Client: The target is the deazaflavin-dependent nitroreductase from Actinomycetes: MSEPRTSNPRPPRYLKQMNKVVVAVGKLGIPVGPAMVLTVPGRKTGTPRSTPMTPFVVHGEMYAVAGYPGAHWALNARAAGTGTLTRGRKSRPVKITELTVDEARPVLREFPVQVPVGVKFAKSSGMVTEGTPDEFESLAGRLAVFRFDPLG

The starting minibinder is: SETLEEIVLEVFDLLLDVKEFEPYIYANNEPEQAEAIIRNFKNFMEEEKEEIFKKLEEASSEEEKEEIRKEAGSIFTFMFFLMLEVLQSNEQ

The two are predicted to dock like this:
């Protein structure tokens, strides 16, 4: 902490690489864009942290599942309890509610229907084997699940 | 203009060039966890690359190619956001 800041910080190298990915994916003619961005303060620094995400809807409610145990955006969201969801130029405040294990079960059961690529990743990483709704339901308590509700 | 095969290859190559991401993953995670994140990401992308190119080689109609384009797009979108999730865990 005691070291002075450099006067001209450089952007992280991963940003250049991720921008190249955005440009290349754009050539497919499929916009990356209906993603929303969740902004919450970092739990240690207080600095605003923005995470692009694609929430999914179950029975009219909007949810997100952390991609792996201990995901930092999930830890920040849990600590904050509120945040800002942005799509394009429109931002709105949201209440962020982490679901209990019992509440998460039916939501995780719907995950394979709503996010099929996520099933492939979970199988590849060994998180599930068959990718059934029962297996995803059993992840309740291991992966954080959040509901987003409008504030105001 | 680029072919579907060329675009898909470019995106896989960009995502699989993990040395641009590794320092940030290690900065925010214990070494064992960082190694697992990187391994899982690479394994998934390599598996999907092999499957997509197998499908492209076997495709015989524009309808089949369109379905492959949609599938590749879904994979890239998912992995793009998953990698951003991992990279943003840098609390600095």
């Amino acid at each position: 902490m005691s070291e002075p800041r450099t006067s001209n910080p450089r952007p992280p190298r991963y940003l250049k690489q991720m921008n190249k990915v955005v440009v290349a994916v754009g050539k497919l003619g499929i916009p990356v864009g209906p993603a929303m961005v969740l902004t919450v303060p970092g739990r240690k620094t207080g600095t605003p942290r923005s995470t692009p995400m694609t929430p999914f809807v179950v029975h009219g409610e909007m949810y997100a599942v952390a991609g792996y145990p201990g995901a930092h955006w999930a830890l920040n969201a849990r600590a904050a309890g509120t945040g800002t969801l942005t799509r394009g130029r429109k931002s709105r405040p949201v209440k962020i509610t982490e679901l209990t294990v019992d509440e998460a079960r039916p939501v995780l059961r719907e995950f394979p229907v709503q996010v099929p690529v996520g099933v492939k990743f979970a199988k590849s990483s060994g998180m599930v084997t068959e990718g059934t709704p029962d297996e995803f339901e059993s992840l309740a308590g291991r992966l954080a699940v959040f509901r987003f509700d409008p504030l105001g | 203009s680029e072919t579907l095969e060329e675009i898909v290859l470019e995106v896989f190559d960009l995502l699989l060039d993990v040395k641009e991401f590794e320092p940030y993953i290690y900065a925010n995670n214990e070494p064992e966890q960082a190694e697992a994140i990187i391994r899982n990401f690479k394994n998934f992308m390599e598996e999907e690359k092999e499957e997509i190119f197998k499908k492209l080689e076997e495709a015989s109609s524009e309808e089949e190619k369109e379905e492959i384009r949609k599938e590749a797009g879904s994979i890239f979108t998912f992995m793009f956001f998953l990698m951003l999730e991992v990279l943003q865990s840098n609390e600095q």

Consultant: All structures and binding outcomes here are predictions from modelled interfaces, not measurements.

Client: Is it true that the replacements F44V, K70R and F80V would leave binding unaffected?

Consultant: No, predicted binding drops. Of its target partners, position 44 loses K120 and S124, while position 80 loses V21 and V22. R70 settles against target I30. The valines probably reach too little surface, though the replacements are not separated.

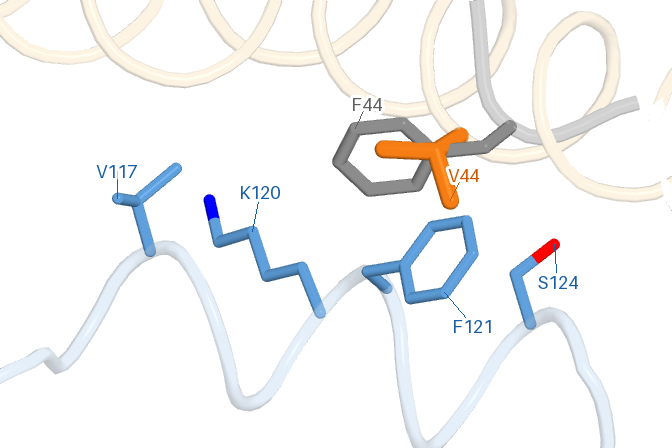
F44V near target K120, F121 and S124, with the old side chain gray, the new one orange and target residues blue. Throughout, dashed lines are the polar contacts of just the one model drawn; only those that persist from model to model count as bonds in the text.

Client: What is your verdict on L14H: a help, a hindrance, or neither?

Consultant: A predicted hindrance. Histidine keeps the backbone hydrogen bond to target Q17 and the contact with K20, but loses V21. Leucine's nonpolar branch likely suits that valine better than a polar ring does.

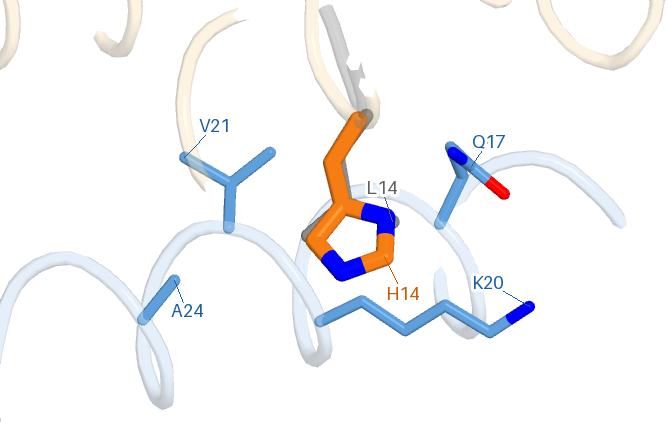
L14H beside target Q17, K20 and V21.

Client: Does the T77I, L84S and E91D mutant outperform the parent sequence at binding?

Consultant: Yes, by a large predicted margin, and it becomes the parent sequence. E91 offers only a backbone hydrogen bond to target R49. D91 forms a salt bridge with R49 and hydrogen bonds with the backbone of R43, K44 and T45, plus the T45 side chain. The shorter acid seems to fit this loop. I77 also gains target V32, while S84 keeps P52 but loses M18, so no replacement earns sole credit.

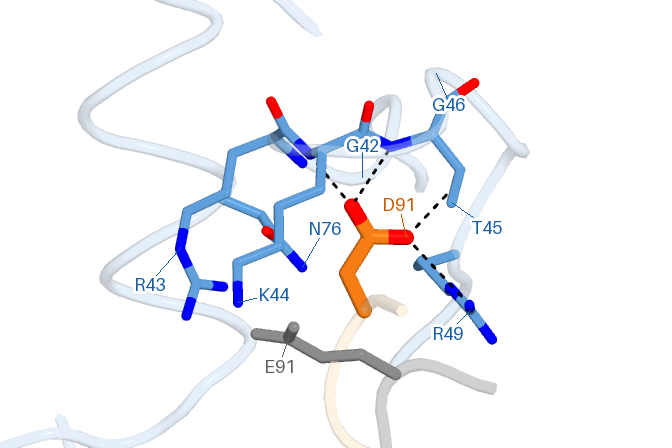
E91D at the target loop spanning G42 to R49.

Client: I wonder whether L15M, R69Y and Q88L make this a weaker binder.

Consultant: Yes, it is predicted to be weaker. Y69 loses the hydrogen bond to target L28's backbone, and L88 trades bonds to target S50 and T51 for contact with R10 and P52. M15 still meets target V21. The lost bonds may outweigh the added packing.

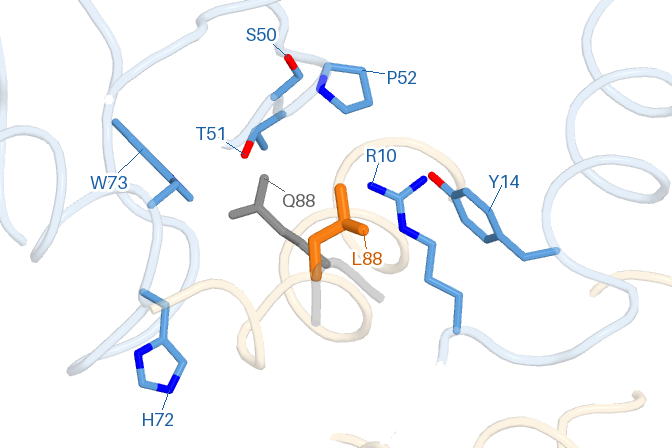
Q88L among target R10, S50, T51 and P52.

Client: Do D17R, I75G and F78M reduce affinity for the target?

Consultant: Yes, predicted affinity falls sharply, and the mutant cannot be placed reliably on the target. In the parent sequence, D17 and I75 make only marginal contact, whereas F78 nestles against target V115, V117, G118 and F121. Losing that ring could hurt, as could glycine's tendency to loosen a helix.

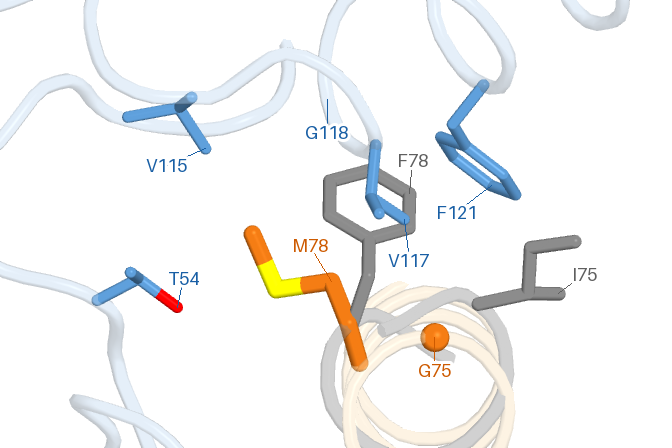
F78M and I75G near target V115, V117, G118 and F121.

Client: Does the L15I mutant bind more tightly or more loosely than the parent sequence?

Consultant: More loosely, in the prediction. Both side chains rest on target V21, so the contacts do not explain the drop.

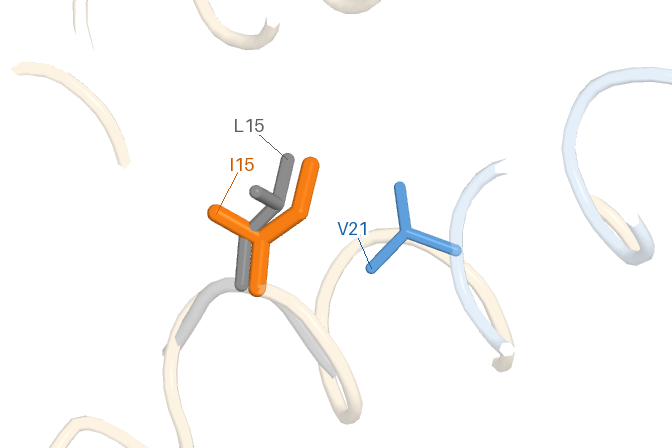
L15I beside target V21.

Client: Is it true that L14K, E47Q and M83I would leave binding unaffected?

Consultant: No, computed binding drops steeply. K14 gives up target K20 and V21 and the bond to Q17, Q47 loses the hydrogen bond to target S124, and I83 leaves target M18. As with histidine, a polar residue at binder position 14 may be a poor match.

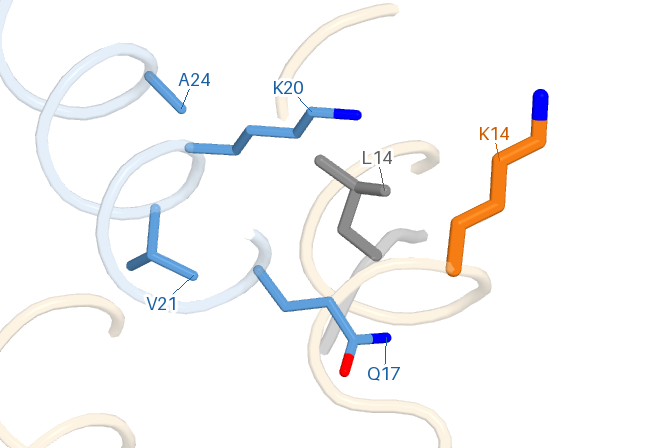
L14K near target Q17, K20 and V21.

Client: Are F81L, S84N and D91N a help, a hindrance, or neither?

Consultant: A major predicted hindrance. L81 keeps target P52 but loses A35, M53 and T54, and N84 stays against P52. N91 loses the bonds to the target loop and merely brushes R49. Asparagine resembles aspartate in size, which suggests that charge matters, although the smaller residue at 81 may share the blame.

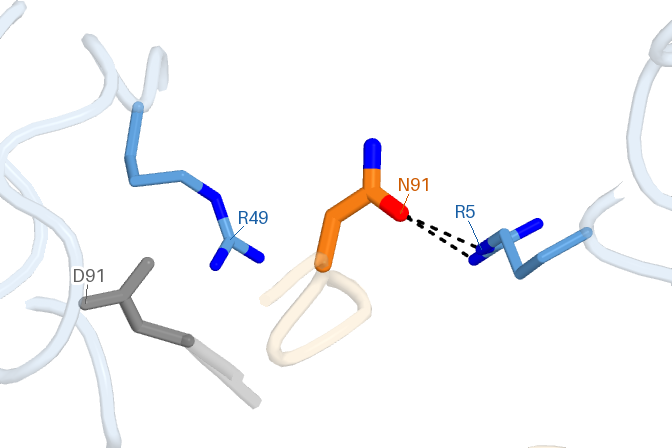
D91N near target R5 and R49, with the old binder laid onto the new pose.

Client: Does the N90P mutant outperform the parent sequence?

Consultant: Yes, it is predicted to bind better, and N90P joins the parent sequence. Proline gives up a hydrogen bond to target R43 but stays against H72. Nearby, binder L87 gains target M18, Q88 gains contact with target W73, and the S89 backbone bonds to target R49. Proline's rigidity may hold the tail in a useful shape.

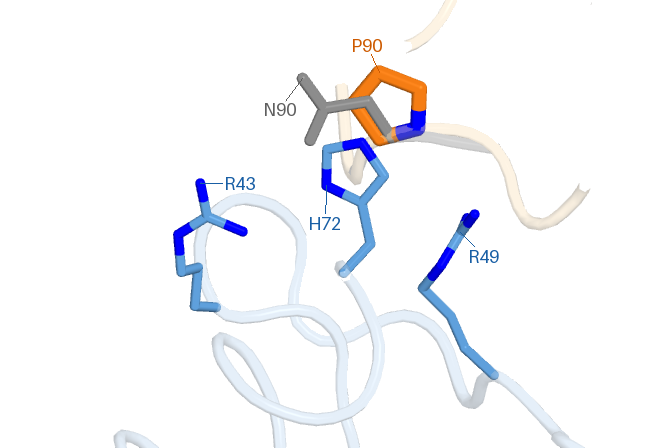
N90P near target R43, R49 and H72.

Client: Might E10W make this a weaker binder?

Consultant: Yes, much weaker by prediction. Tryptophan keeps the contact with target A24 but cannot replace the salt bridge to K27. Binder R69 also loses its bond to target L28. The charge pair probably helps align the helices.

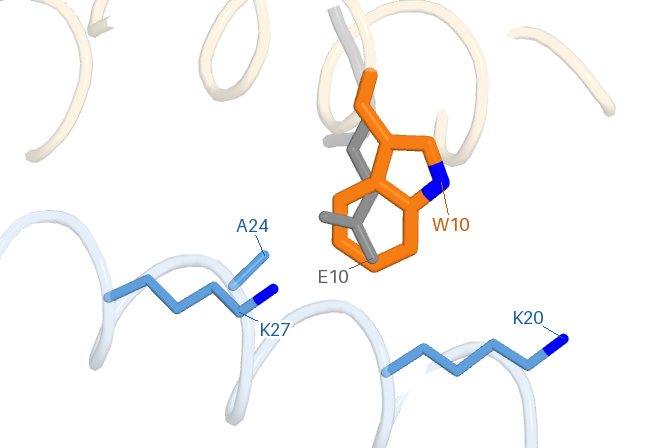
E10W beside target K20, A24 and K27.

Client: Do L15Q, F80Y and L87S reduce affinity?

Consultant: Yes, expected affinity decreases greatly, and no trustworthy bound arrangement emerges. In the parent sequence, these positions cover target Y14, M18, V21 and V22. Each replacement adds polarity, which plausibly disagrees with that largely nonpolar helix face.

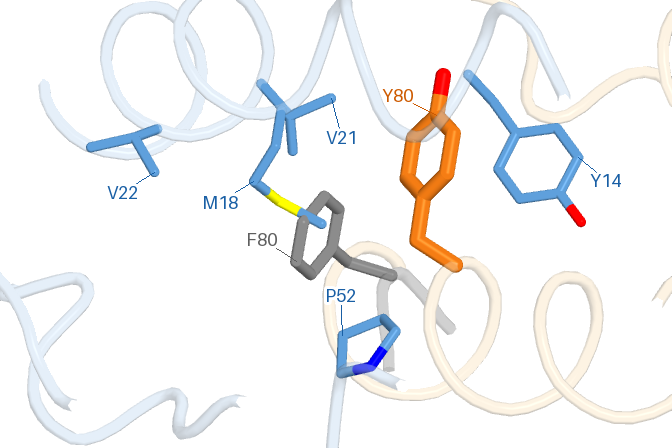
F80Y among target Y14, M18, V21 and V22.

Client: Does the E10W, I37M and Q92N mutant bind more tightly or more loosely?

Consultant: Far more loosely, as modelled. W10 again lacks the salt bridge to target K27, while M37 keeps target Y68 and position 92 remains peripheral. E10W alone is very costly, so it could account for this result.

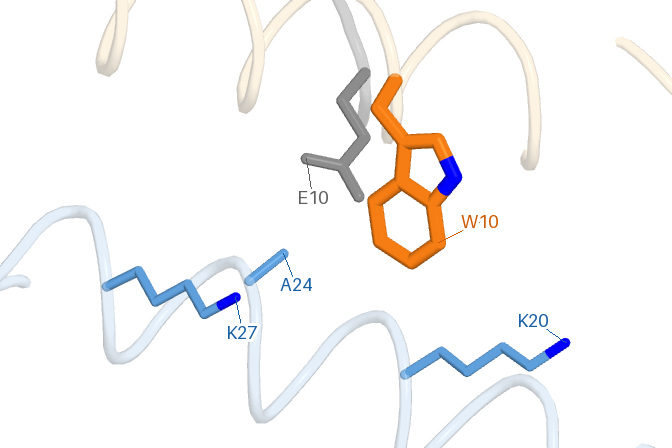
E10W in this mutant, with target K20, A24 and K27.

Client: Is it true that R69Q, E85Y and D91L would leave binding unaffected?

Consultant: No, predicted binding drops a long way. Q69 and Y85 retain their bonds to the target backbone at L28 and G67, respectively, but Y85 loses the bond to W73. L91 abandons the target's R43 to T45 loop for H72. Leucine's side chain cannot accept hydrogen bonds, which is probably part of the cost.

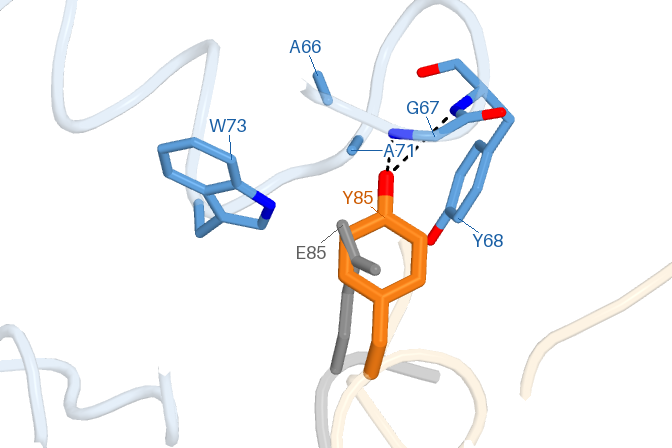
E85Y near target G67, Y68, A71 and W73.

Client: What is your verdict on D91S alone: a help, a hindrance, or neither?

Consultant: A large predicted hindrance. Serine only grazes target K44 and T45, losing aspartate's hydrogen bonds, and binder S89 no longer bonds to target R49. This mutant isolates position 91 and suggests that its carboxylate anchors the tail.

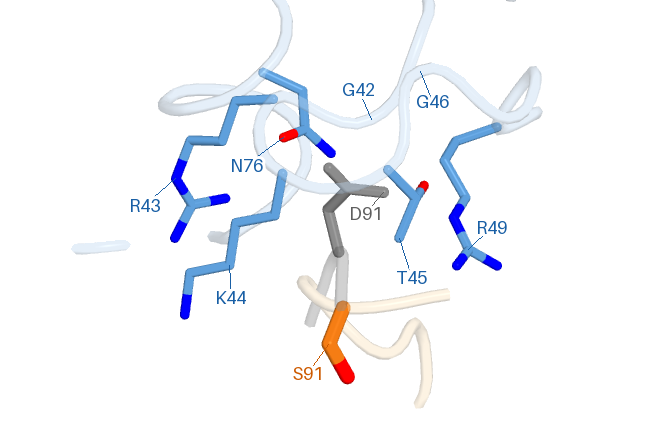
D91S beside target R43, K44, T45 and R49.

Client: Does the E20K, E85K and S89A mutant outperform the parent sequence?

Consultant: No, it is predicted to underperform. K20 on the binder loses the salt bridge to target R13, K85 loses hydrogen bonds to target G67 and W73, and A89 loses those to target R49. Reversing two charges and removing a hydroxyl likely spoils these polar pairings.

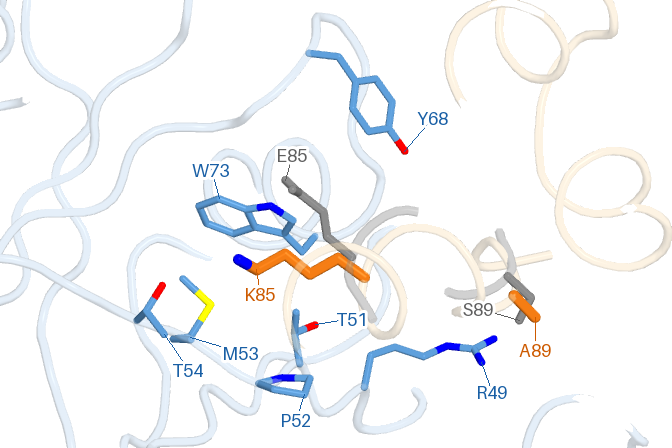
E85K and S89A near target R49, T51, Y68 and W73.

Client: I wonder whether G73V makes this a weaker binder.

Consultant: Yes, far weaker in the prediction. Either residue only skims target L28, yet the binder shifts, and its E2 swaps a salt bridge with target K27 for one with K20. Glycine may allow a close approach that valine obstructs.

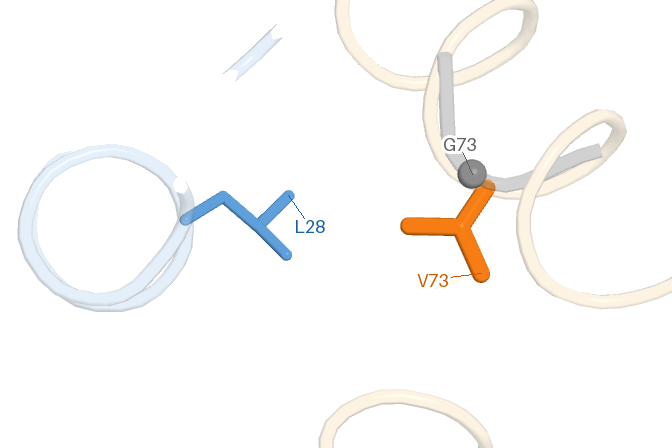
G73V beside target L28, with the old binder laid onto the new pose.

Client: Do F21A, I77T and F78Y reduce affinity?

Consultant: Yes, computed affinity decreases sharply. A21 loses most of phenylalanine's contact with target Y14, Q17 and M18, and T77 loses target V32. Y78 keeps the same partners as F78. Reduced nonpolar coverage is a plausible cause, though the new hydroxyl at 78 could contribute.

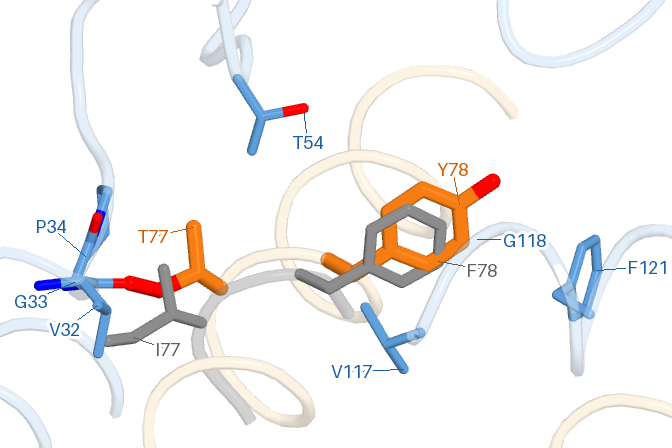
F78Y and I77T near target V32, V117, G118 and F121.

Client: Which design is best overall?

Consultant: The one carrying T77I, L84S, N90P and E91D, which has a confidently modelled interface and is predicted to bind far better than the start: SETLEEIVLEVFDLLLDVKEFEPYIYANNEPEQAEAIIRNFKNFMEEEKEEIFKKLEEASSEEEKEEIRKEAGSIFIFMFFLMSEVLQSPDQ

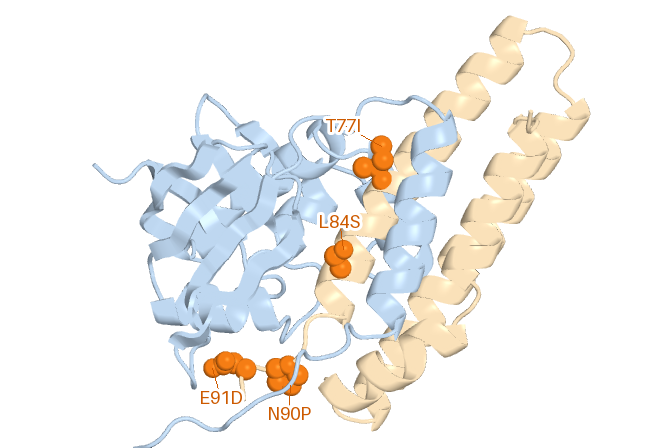
The whole final complex, with the target pale blue, the binder pale orange and side chains that differ from the start as orange spheres.

Client: What does this target want from a binder?

Consultant: The predictions favor aspartate at binder position 91, hydrogen bonded into the target's R43 to T45 loop, with proline just before it. Single replacements also support E10 opposite target K27, leucines at 14 and 15 against target V21, and glycine at 73.

Evidence from combined replacements is less specific. It favors nonpolar coverage, with binder F21 and F80 on the target helix around M18, F44 and F78 around target F121, I77 on target V32, and F81 near target P52. It also favors keeping the polar pairings of binder E20, E85, Q88 and S89.

The predictions argue against shrinking those aromatic residues, adding polarity against the nonpolar helix face, removing or reversing paired charges, and adding bulk at 73.